# Mutations in a minibinder designed against AhpD

The target was the alkyl hydroperoxide reductase AhpD from a Marinimicrobia bacterium.

Target sequence: MTINELKNSIPGFAKDIKLNFSSLIINSDYDEELVYGCAYASSLALGDEKIINVFENECNTRFESEFIESVKSTVTIMTLNNVWYKYRDSMPHTEMKMAPQKMRVNVMANHAGLDKILFESISLCVSAINGCTFCVKAHSDLLLDNGETKEYIYNIGRIASVMAALSKIYSIQ

Starting binder sequence: GRFSEEDKEVYREMEKLLSESARKKLSATYDAYLNGDESATSSQLFELRIAMLSFKEERRKANQ

The predicted pose of the binder on its target:
């Protein structure tokens, strides 16, 4: 199934989501690695097998084989971070909210094999889906520091939002 | 740049409350990034940003 076929399968009760999917994914003006990387990463973070298969196949036709592994590495390491920092933020005392991670995150040193900006962008997208507020703030600040616009950052959040809505559609159908 | 004046103020205040080991680790990352040194990894920068944001939020809550 292609991404266009996925779009065309969106049911009538979700017309707004179909239109947003078309504009944010299919007809995006942003680079394909960003759009498809964030959409694929979103599908992995959501754990939706149907959507994962569609976007993995689309990424396989567009990008080098290493891209899939790199996105999987980004999603897994960022899910580890998202759980830890949400957990730490919930601690009852300020000292505990500063607790050291003490977990291996070595894949981040080389951006999981991605361009640095792409790694930060996908990490932002995953952090939004996993609901780690401080992670979203940190990745957004790092993107701004590296010269990306606020609109670039908002686009990533919109991709995450439409992907989550798409996954919800198939669970309630 | 790399840090706004507010970011620098937040870091200076946070540093006063860090354990010795945390201060050494985070200060090295802070100085590298502030000075444009590319030796700071994405992991180090992410940890630094999280720490500063967490401290800023705790300070905000204390002033309510």
């Amino acid at each position: 199934m292609t991404i266009n076929e996925l779009k065309n399968s969106i049911p009538g009760f979700a017309k707004d989501i179909k239109l947003n999917f078309s504009s944010l994914i299919i007809n995006s003006d942003y680079d394909e690695e960003l759009v498809y990387g964030c959409a694929y990463a979103s599908s992995l973070a959501l754990g939706d097998e149907k959507i994962i298969n569609v976007f993995e196949n689309e990424c396989n036709t567009r990008f080098e084989s290493e891209f899939i592994e790199s996105v999987k590495s980004t999603v897994t390491i960022m899910t580890l971070n998202n759980v830890w920092y949400k957990y730490r933020d919930s601690m009852p005392h300020t000292e505990m909210k500063m607790a050291p991670q003490k977990m291996r995150v070595n894949v981040m040193a080389n951006h999981a094999g991605l361009d640095k900006i792409l790694f930060e962008s996908i990490s932002l997208c995953v952090s939004a889906i996993n609901g780690c507020t401080f992670c979203v703030k940190a990745h957004s600040d790092l993107l701004l520091d590296n010269g990306e616009t606020k609109e670039y950052i908002y686009n990533i959040g919109r991709i995450a939002s439409v992907m989550a809505a798409l996954s919800k559609i198939y669970s309630i159908q | 740049g790399r840090f706004s004046e507010e970011d620098k103020e937040v870091y200076r205040e946070m540093e006063k409350l860090l354990s010795e080991s945390a201060r050494k680790k985070l200060s090295a990352t802070y100085d590298a990034y502030l000075n444009g040194d590319e030796s700071a990894t994405s992991s180090q920068l992410f940890e630094l940003r999280i720490a500063m944001l967490s401290f800023k939020e705790e300070r905000r809550k204390a002033n309510q």

All structures and binding effects described here came from computation, not from measurement.

## R49Q and E57R

Under R49Q and E57R, both in the binder's third helix, the interface was predicted to become weaker. R49 had formed salt bridges with the target's D141 and D145 and lain against A138 and L142, while E57 had rested on target F134. The mutant could not be placed reliably on the target. Losing the charge at 49 was a plausible cause, though the two mutations were not separated.

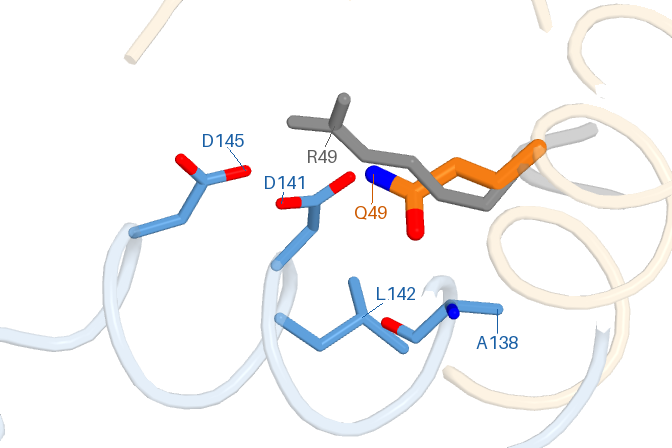
R49Q beside target A138, D141, L142 and D145, with the old side chain gray, the new one orange and target residues blue. The close-ups each come from a single predicted structure, whose polar contacts are dashed; the description keeps to bonds found in a majority of the models.

## K61R

The prediction for K61R, near the end of helix 3, was enhanced binding. The lysine had sat close to the like charge of target K97. Arginine kept that neighbor but added a salt bridge to target D89, probably helped by its longer reach and broad guanidinium group. This mutant became the parent sequence.

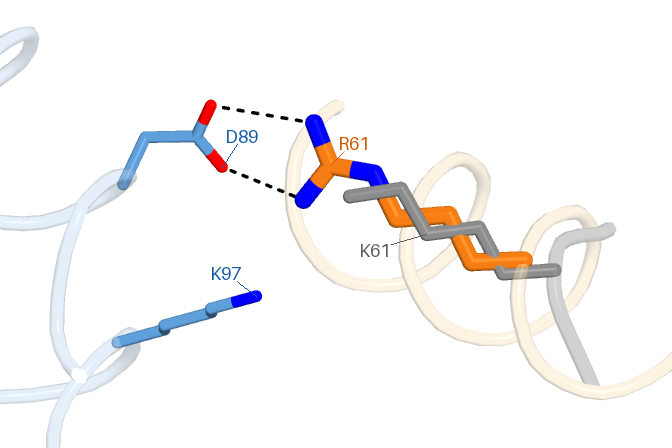
K61R with target D89 and K97.

## L53F

Modelled against the target, L53F showed essentially no change in affinity. Leucine in helix 3 had touched target F134, K137 and A138. The ring kept these contacts and extended to D141, while binder S54 settled against F134. The extra contact brought no evident benefit, and the mutation was set aside.

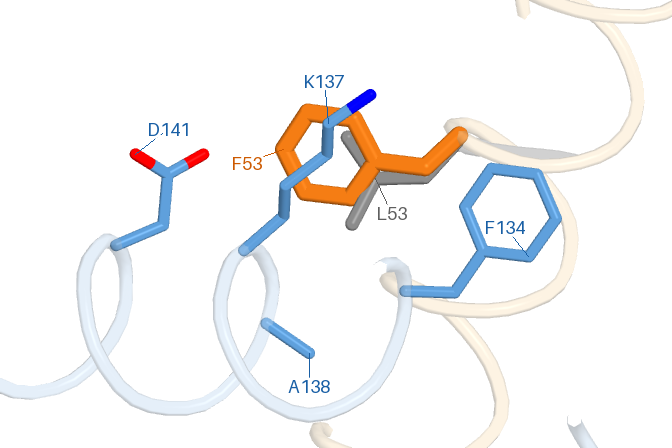
L53F with target F134, K137, A138 and D141.

## S54H

For the S54H mutant, predicted affinity declined. The small serine in helix 3 had only grazed target R88, M98 and F134, whereas histidine pressed against D89 and F134. The ring may have crowded a spot better suited to a short side chain. Serine was retained.

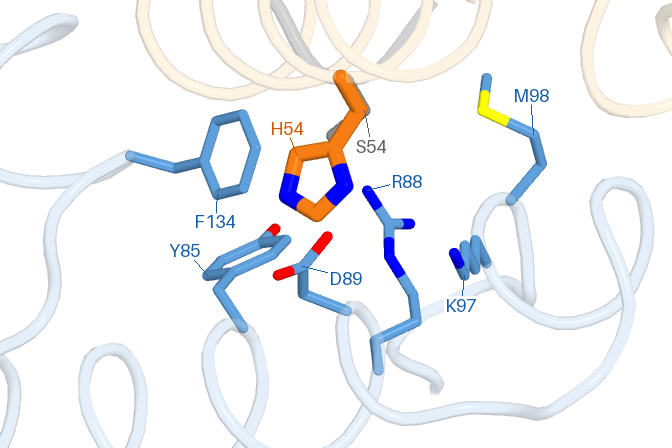
S54H among target Y85, R88, D89, K97, M98 and F134.

## I50K

The I50K mutant was predicted to bind much more loosely than the parent sequence. I50, in the middle of helix 3, had nestled against target Y85, F134 and A138. With lysine, no dependable model of the complex emerged, probably because a long, charged side chain was poorly accommodated on this largely nonpolar patch.

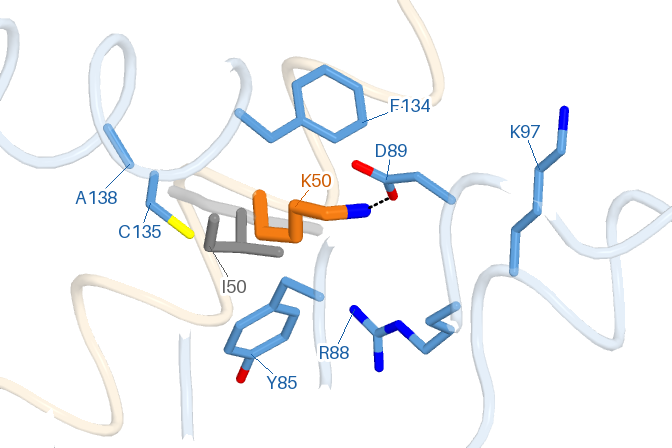
I50K and its target surroundings, including Y85, F134 and A138.

## L17V and R49K

With L17V and R49K, the computed interface became stronger. Position 17, in the binder's first helix, made no lasting target contact with either residue. K49 preserved arginine's contacts with target A138, D141 and L142 and its salt bridge to D145, though in this model it lacked the bridge to D141. The contacts did not explain the gain, and neither mutation could be credited alone. Both entered the parent sequence.

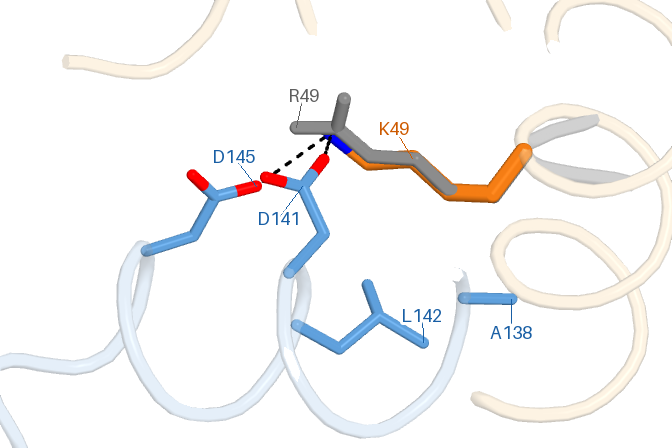
R49K with target A138, D141, L142 and D145.

## E58V

E58V, in helix 3, was expected to reduce binding. Glutamate had made a hydrogen bond to target T94 and a salt bridge to K97, despite lying near the like charge of D89. Valine still touched T94 and K97 but could form neither bond. Those losses apparently outweighed both the relief of repulsion and a new contact between binder F55 and target M98, so glutamate stayed.

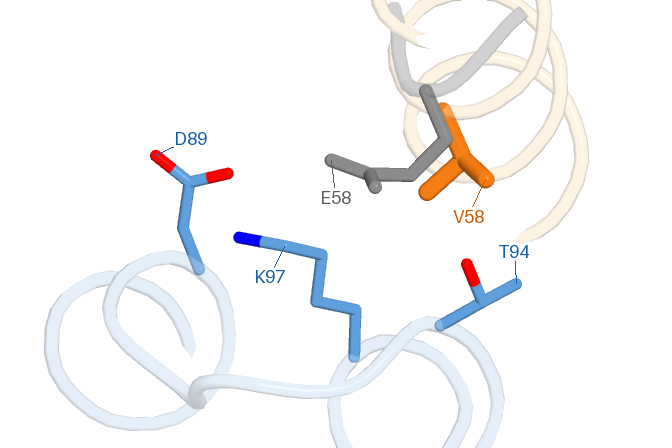
E58V with target D89, T94 and K97.

## R2Y and I50W

The mutant carrying R2Y and I50W suffered a large loss in predicted affinity. R2, in the binder's opening loop, had merely brushed target D145, whereas I50 had been seated against Y85, F134 and A138. No trustworthy arrangement of the complex was found. Tryptophan's bulk seemed the likelier cause, although the pairing left this unproven.

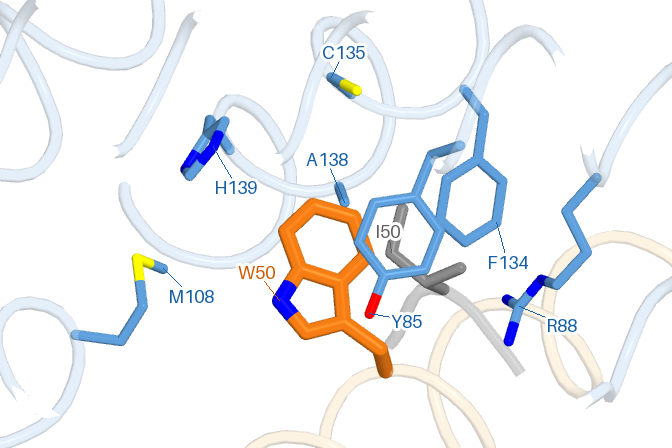
I50W and nearby target residues, including Y85, F134 and A138.

## I50W and A51Y

When I50W was combined with its helix 3 neighbor A51Y, predicted affinity fell steeply. W50 touched target Y85, R88, D89 and F134 and hydrogen-bonded to the backbone of K97, but lost isoleucine's contact with A138. Y51 leaned on target M98, which alanine had scarcely reached.

Although new hydrogen bonds formed elsewhere, binder F46 lost target N81 and M108, and binder K49 no longer lay against D141. The larger side chains appeared to have shifted the helix out of its seat, and neither was kept.

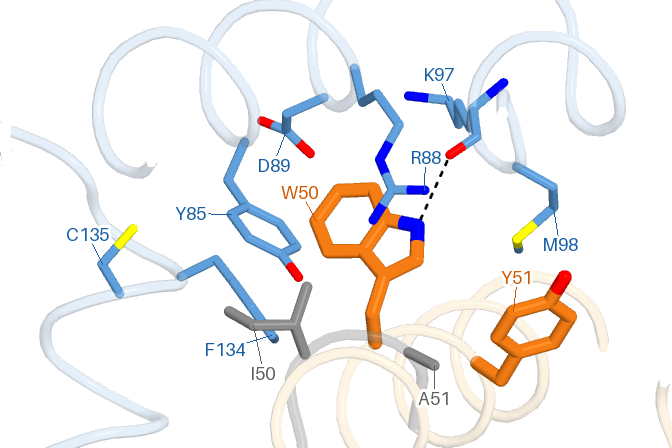
I50W and A51Y near target Y85, R88, D89, K97, M98 and F134.

## I50V and L53F

The mutant with I50V and L53F was predicted to bind more tightly. The smaller valine kept target Y85 and F134 but gave up A138, while F53 covered F134, K137, A138 and D141. Binder L18 gained a contact with target M98 and S54 with F134, while T41 left target A109.

L53F had been neutral in an earlier background, so trimming position 50 may have helped the ring settle one helical turn away, but I50V was never examined alone. Both mutations joined the parent sequence.

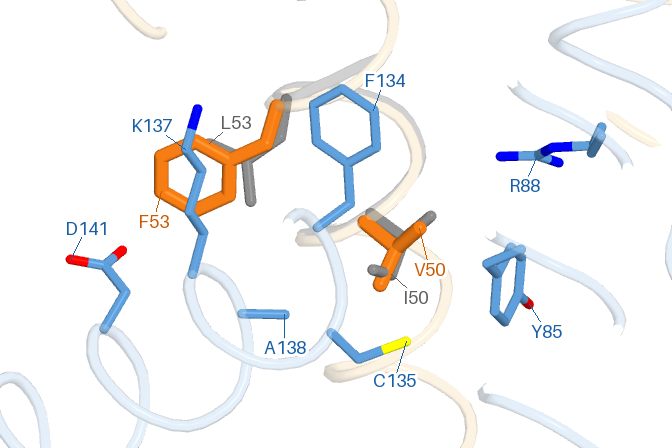
I50V and L53F with target Y85, F134, K137, A138 and D141.

## E47D and R61D

Under E47D and R61D, both in helix 3, the modelled interface weakened. E47 had hardly touched target Y85, whereas D47 hydrogen-bonded to it and formed a salt bridge with R88. D61, however, lost arginine's bridge to target D89 and found no steady partner, and binder F46 slipped off target M108. These losses may have outweighed the polar contacts gained at 47 and elsewhere. The parent sequence stood.

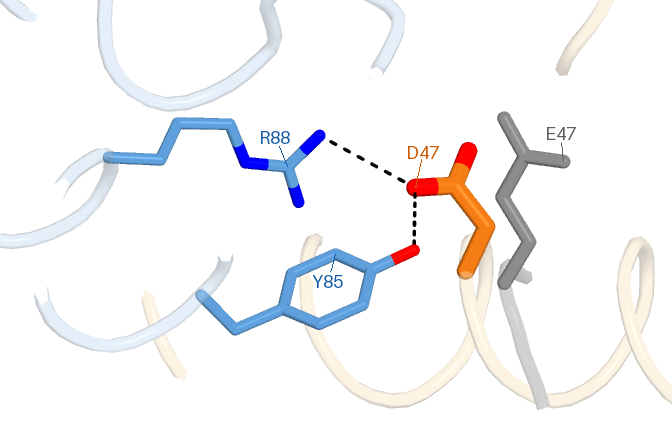
E47D with target Y85 and R88.

## F53M and E58L

The prediction for F53M with E58L was sharply reduced binding. F53 had spanned target F134, K137, A138 and D141, and E58 had bonded to T94 and K97. The mutant's position on the target was too uncertain to interpret. Leucine, like valine before it, could not supply glutamate's polar bonds, but the flexible methionine may also have contributed.

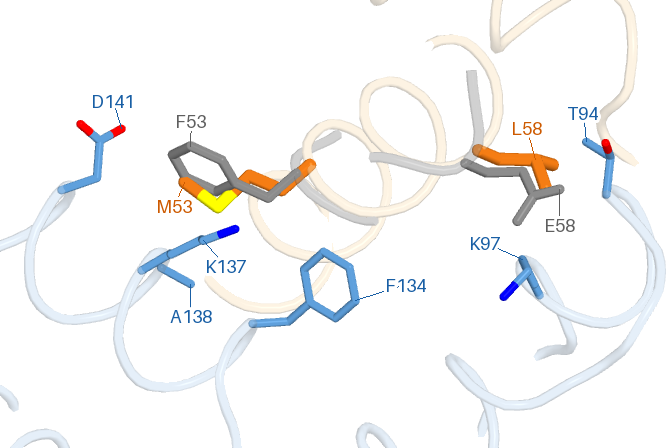
F53M and E58L with target T94, K97, F134, K137, A138 and D141.

## F53W and E57Q

Together, F53W and E57Q gave a loss in computed affinity. Tryptophan kept target F134, K137 and D141 and added a hydrogen bond to D141, but lost A138. Q57 touched F134 as glutamate had, while binder R60 came near the like charge of target K137. A poorer fit of the larger ring, or the removal of an acid near K137, could have been responsible. Neither mutation was adopted.

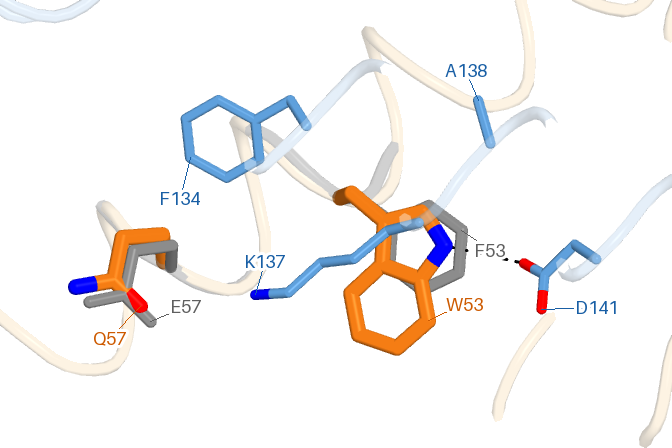
F53W and E57Q with target F134, K137, A138 and D141.

## Y33W and S54R

For the Y33W and S54R mutant, predicted affinity dropped markedly. In helix 2, W33 still touched target D145 but lost tyrosine's hydrogen bond to it. Where S54 had simply rested on target F134, arginine also reached M98 and K97, bonding to the latter's backbone, and approached the positive R88.

The bonds from binder E58 to target T94 and from binder R61 to target D89 disappeared. As with histidine, a larger residue at 54 seemed disruptive, although Y33W may have shared the blame.

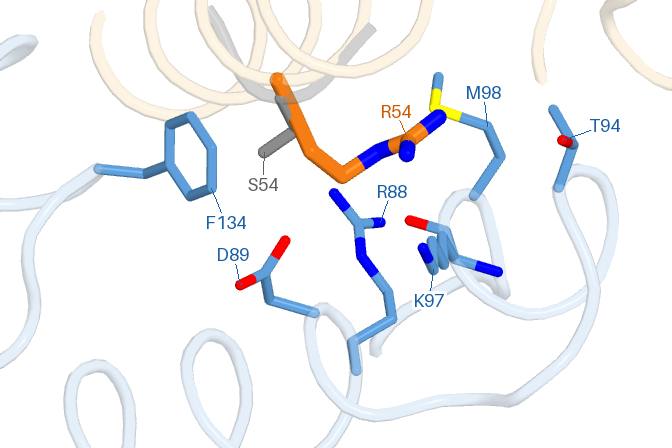
S54R among target R88, D89, T94, K97, M98 and F134.

## S42L and R61E

With S42L and R61E, at opposite ends of helix 3, the binder was predicted to hold the target more loosely. Leucine exchanged serine's hydrogen bond to target H111 for contacts with H111, F119 and E120. E61, like D61 earlier, made no lasting contact and forfeited the salt bridge to target D89. Either lost bond could have mattered, and the parent sequence was kept.

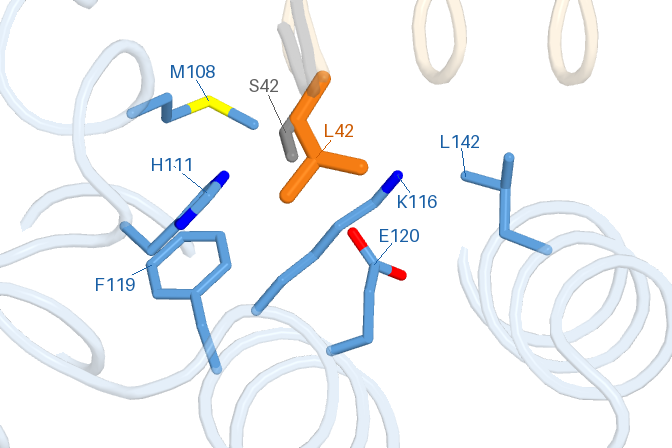
S42L with nearby target residues, including H111, F119 and E120.

## K49Q

Under K49Q, the interface was predicted to become much weaker. In the current parent sequence, K49 bridged to both target D141 and D145 and lay along A138 and L142. Neutral glutamine again left the complex without a credible model. Because this mutation stood alone, it supported the inference that these aspartates called for a positive partner.

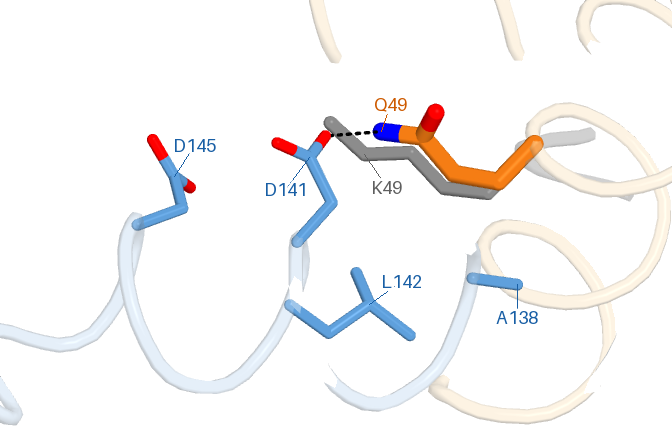
K49Q with target A138, D141, L142 and D145.

## V50Y

V50Y was expected to reduce binding greatly. Tyrosine kept valine's contacts with target Y85 and F134, reached R88 and M98, and hydrogen-bonded to the backbone of D89. Meanwhile binder M14 and L18 lost target M98, and binder F46 shifted from N81 toward F134 and L142. As with tryptophan, a large ring at 50 apparently gained local contacts by displacing the binder. Valine remained.

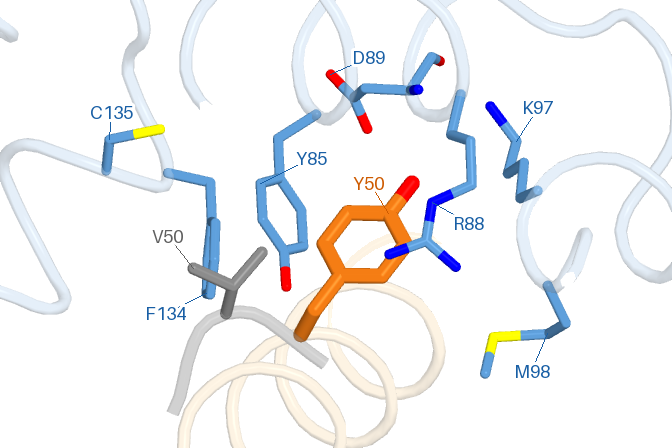
V50Y among target Y85, R88, D89, K97, M98, F134 and C135.

## S27T and F46L

The mutant with S27T and F46L showed about the same predicted affinity as the parent sequence. Position 27, in helix 2, had no steady target contact before or after. In helix 3, L46 kept target N81, Y85 and H139 but lost phenylalanine's contacts with M108, C135 and A138. A new salt bridge from binder E38 to target K116 and a contact from S43 to target V105 may have compensated. The mutations were not carried forward.

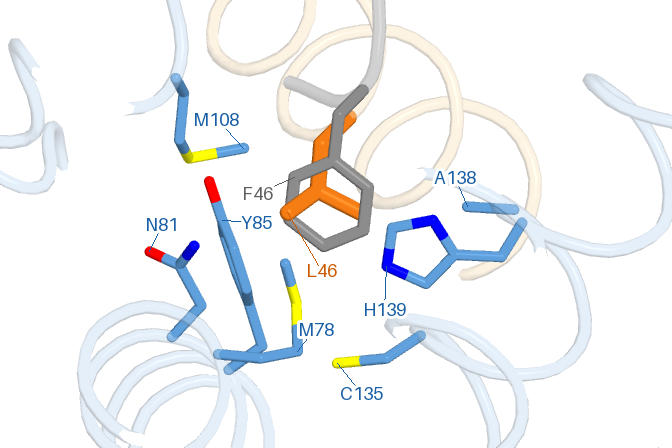
F46L with target M78, N81, Y85, M108, C135, A138 and H139.

## The resulting design and the target's preferences

The best design carried L17V, R49K, I50V, L53F and K61R. Its complex was modelled with confidence, and it was predicted to bind far better than the starting sequence.

Final binder sequence: GRFSEEDKEVYREMEKVLSESARKKLSATYDAYLNGDESATSSQLFELKVAMFSFKEERRRANQ

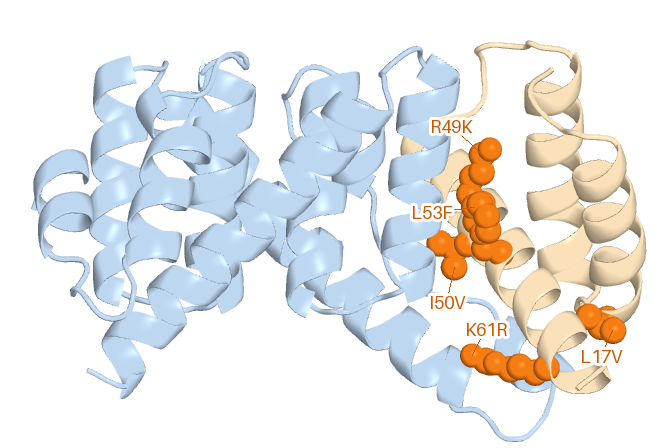
The final complex, with the target pale blue, the binder pale orange and the side chains that differ from the start as orange spheres.

The predictions favored an interface carried by helix 3, with a close-fitting nonpolar center. Binder position 50 called for a compact, branched hydrophobic residue against target Y85 and F134. Phenylalanine at 53 suited the neighboring surface when paired with V50. F46 made broad contact around target Y85 and H139, although leucine was tolerated alongside S27T, and position 54 fared best as a small serine.

Around this center, the models favored complementary charges: a positive residue at binder 49 for target D141 and D145, glutamate at 58 for T94 and K97, and arginine at 61 for D89. The hydrogen bonds from binder Y33 to target D145 and from S42 to H111 seemed worth preserving, though neither was tested alone.

The predictions argued against lysine or large rings at 50, bulk at 54, glutamine at 49, nonpolar residues at 58 and, less directly, acids at 61. Extra contacts from a larger side chain were no guarantee of better predicted binding, especially when established contacts were lost in exchange.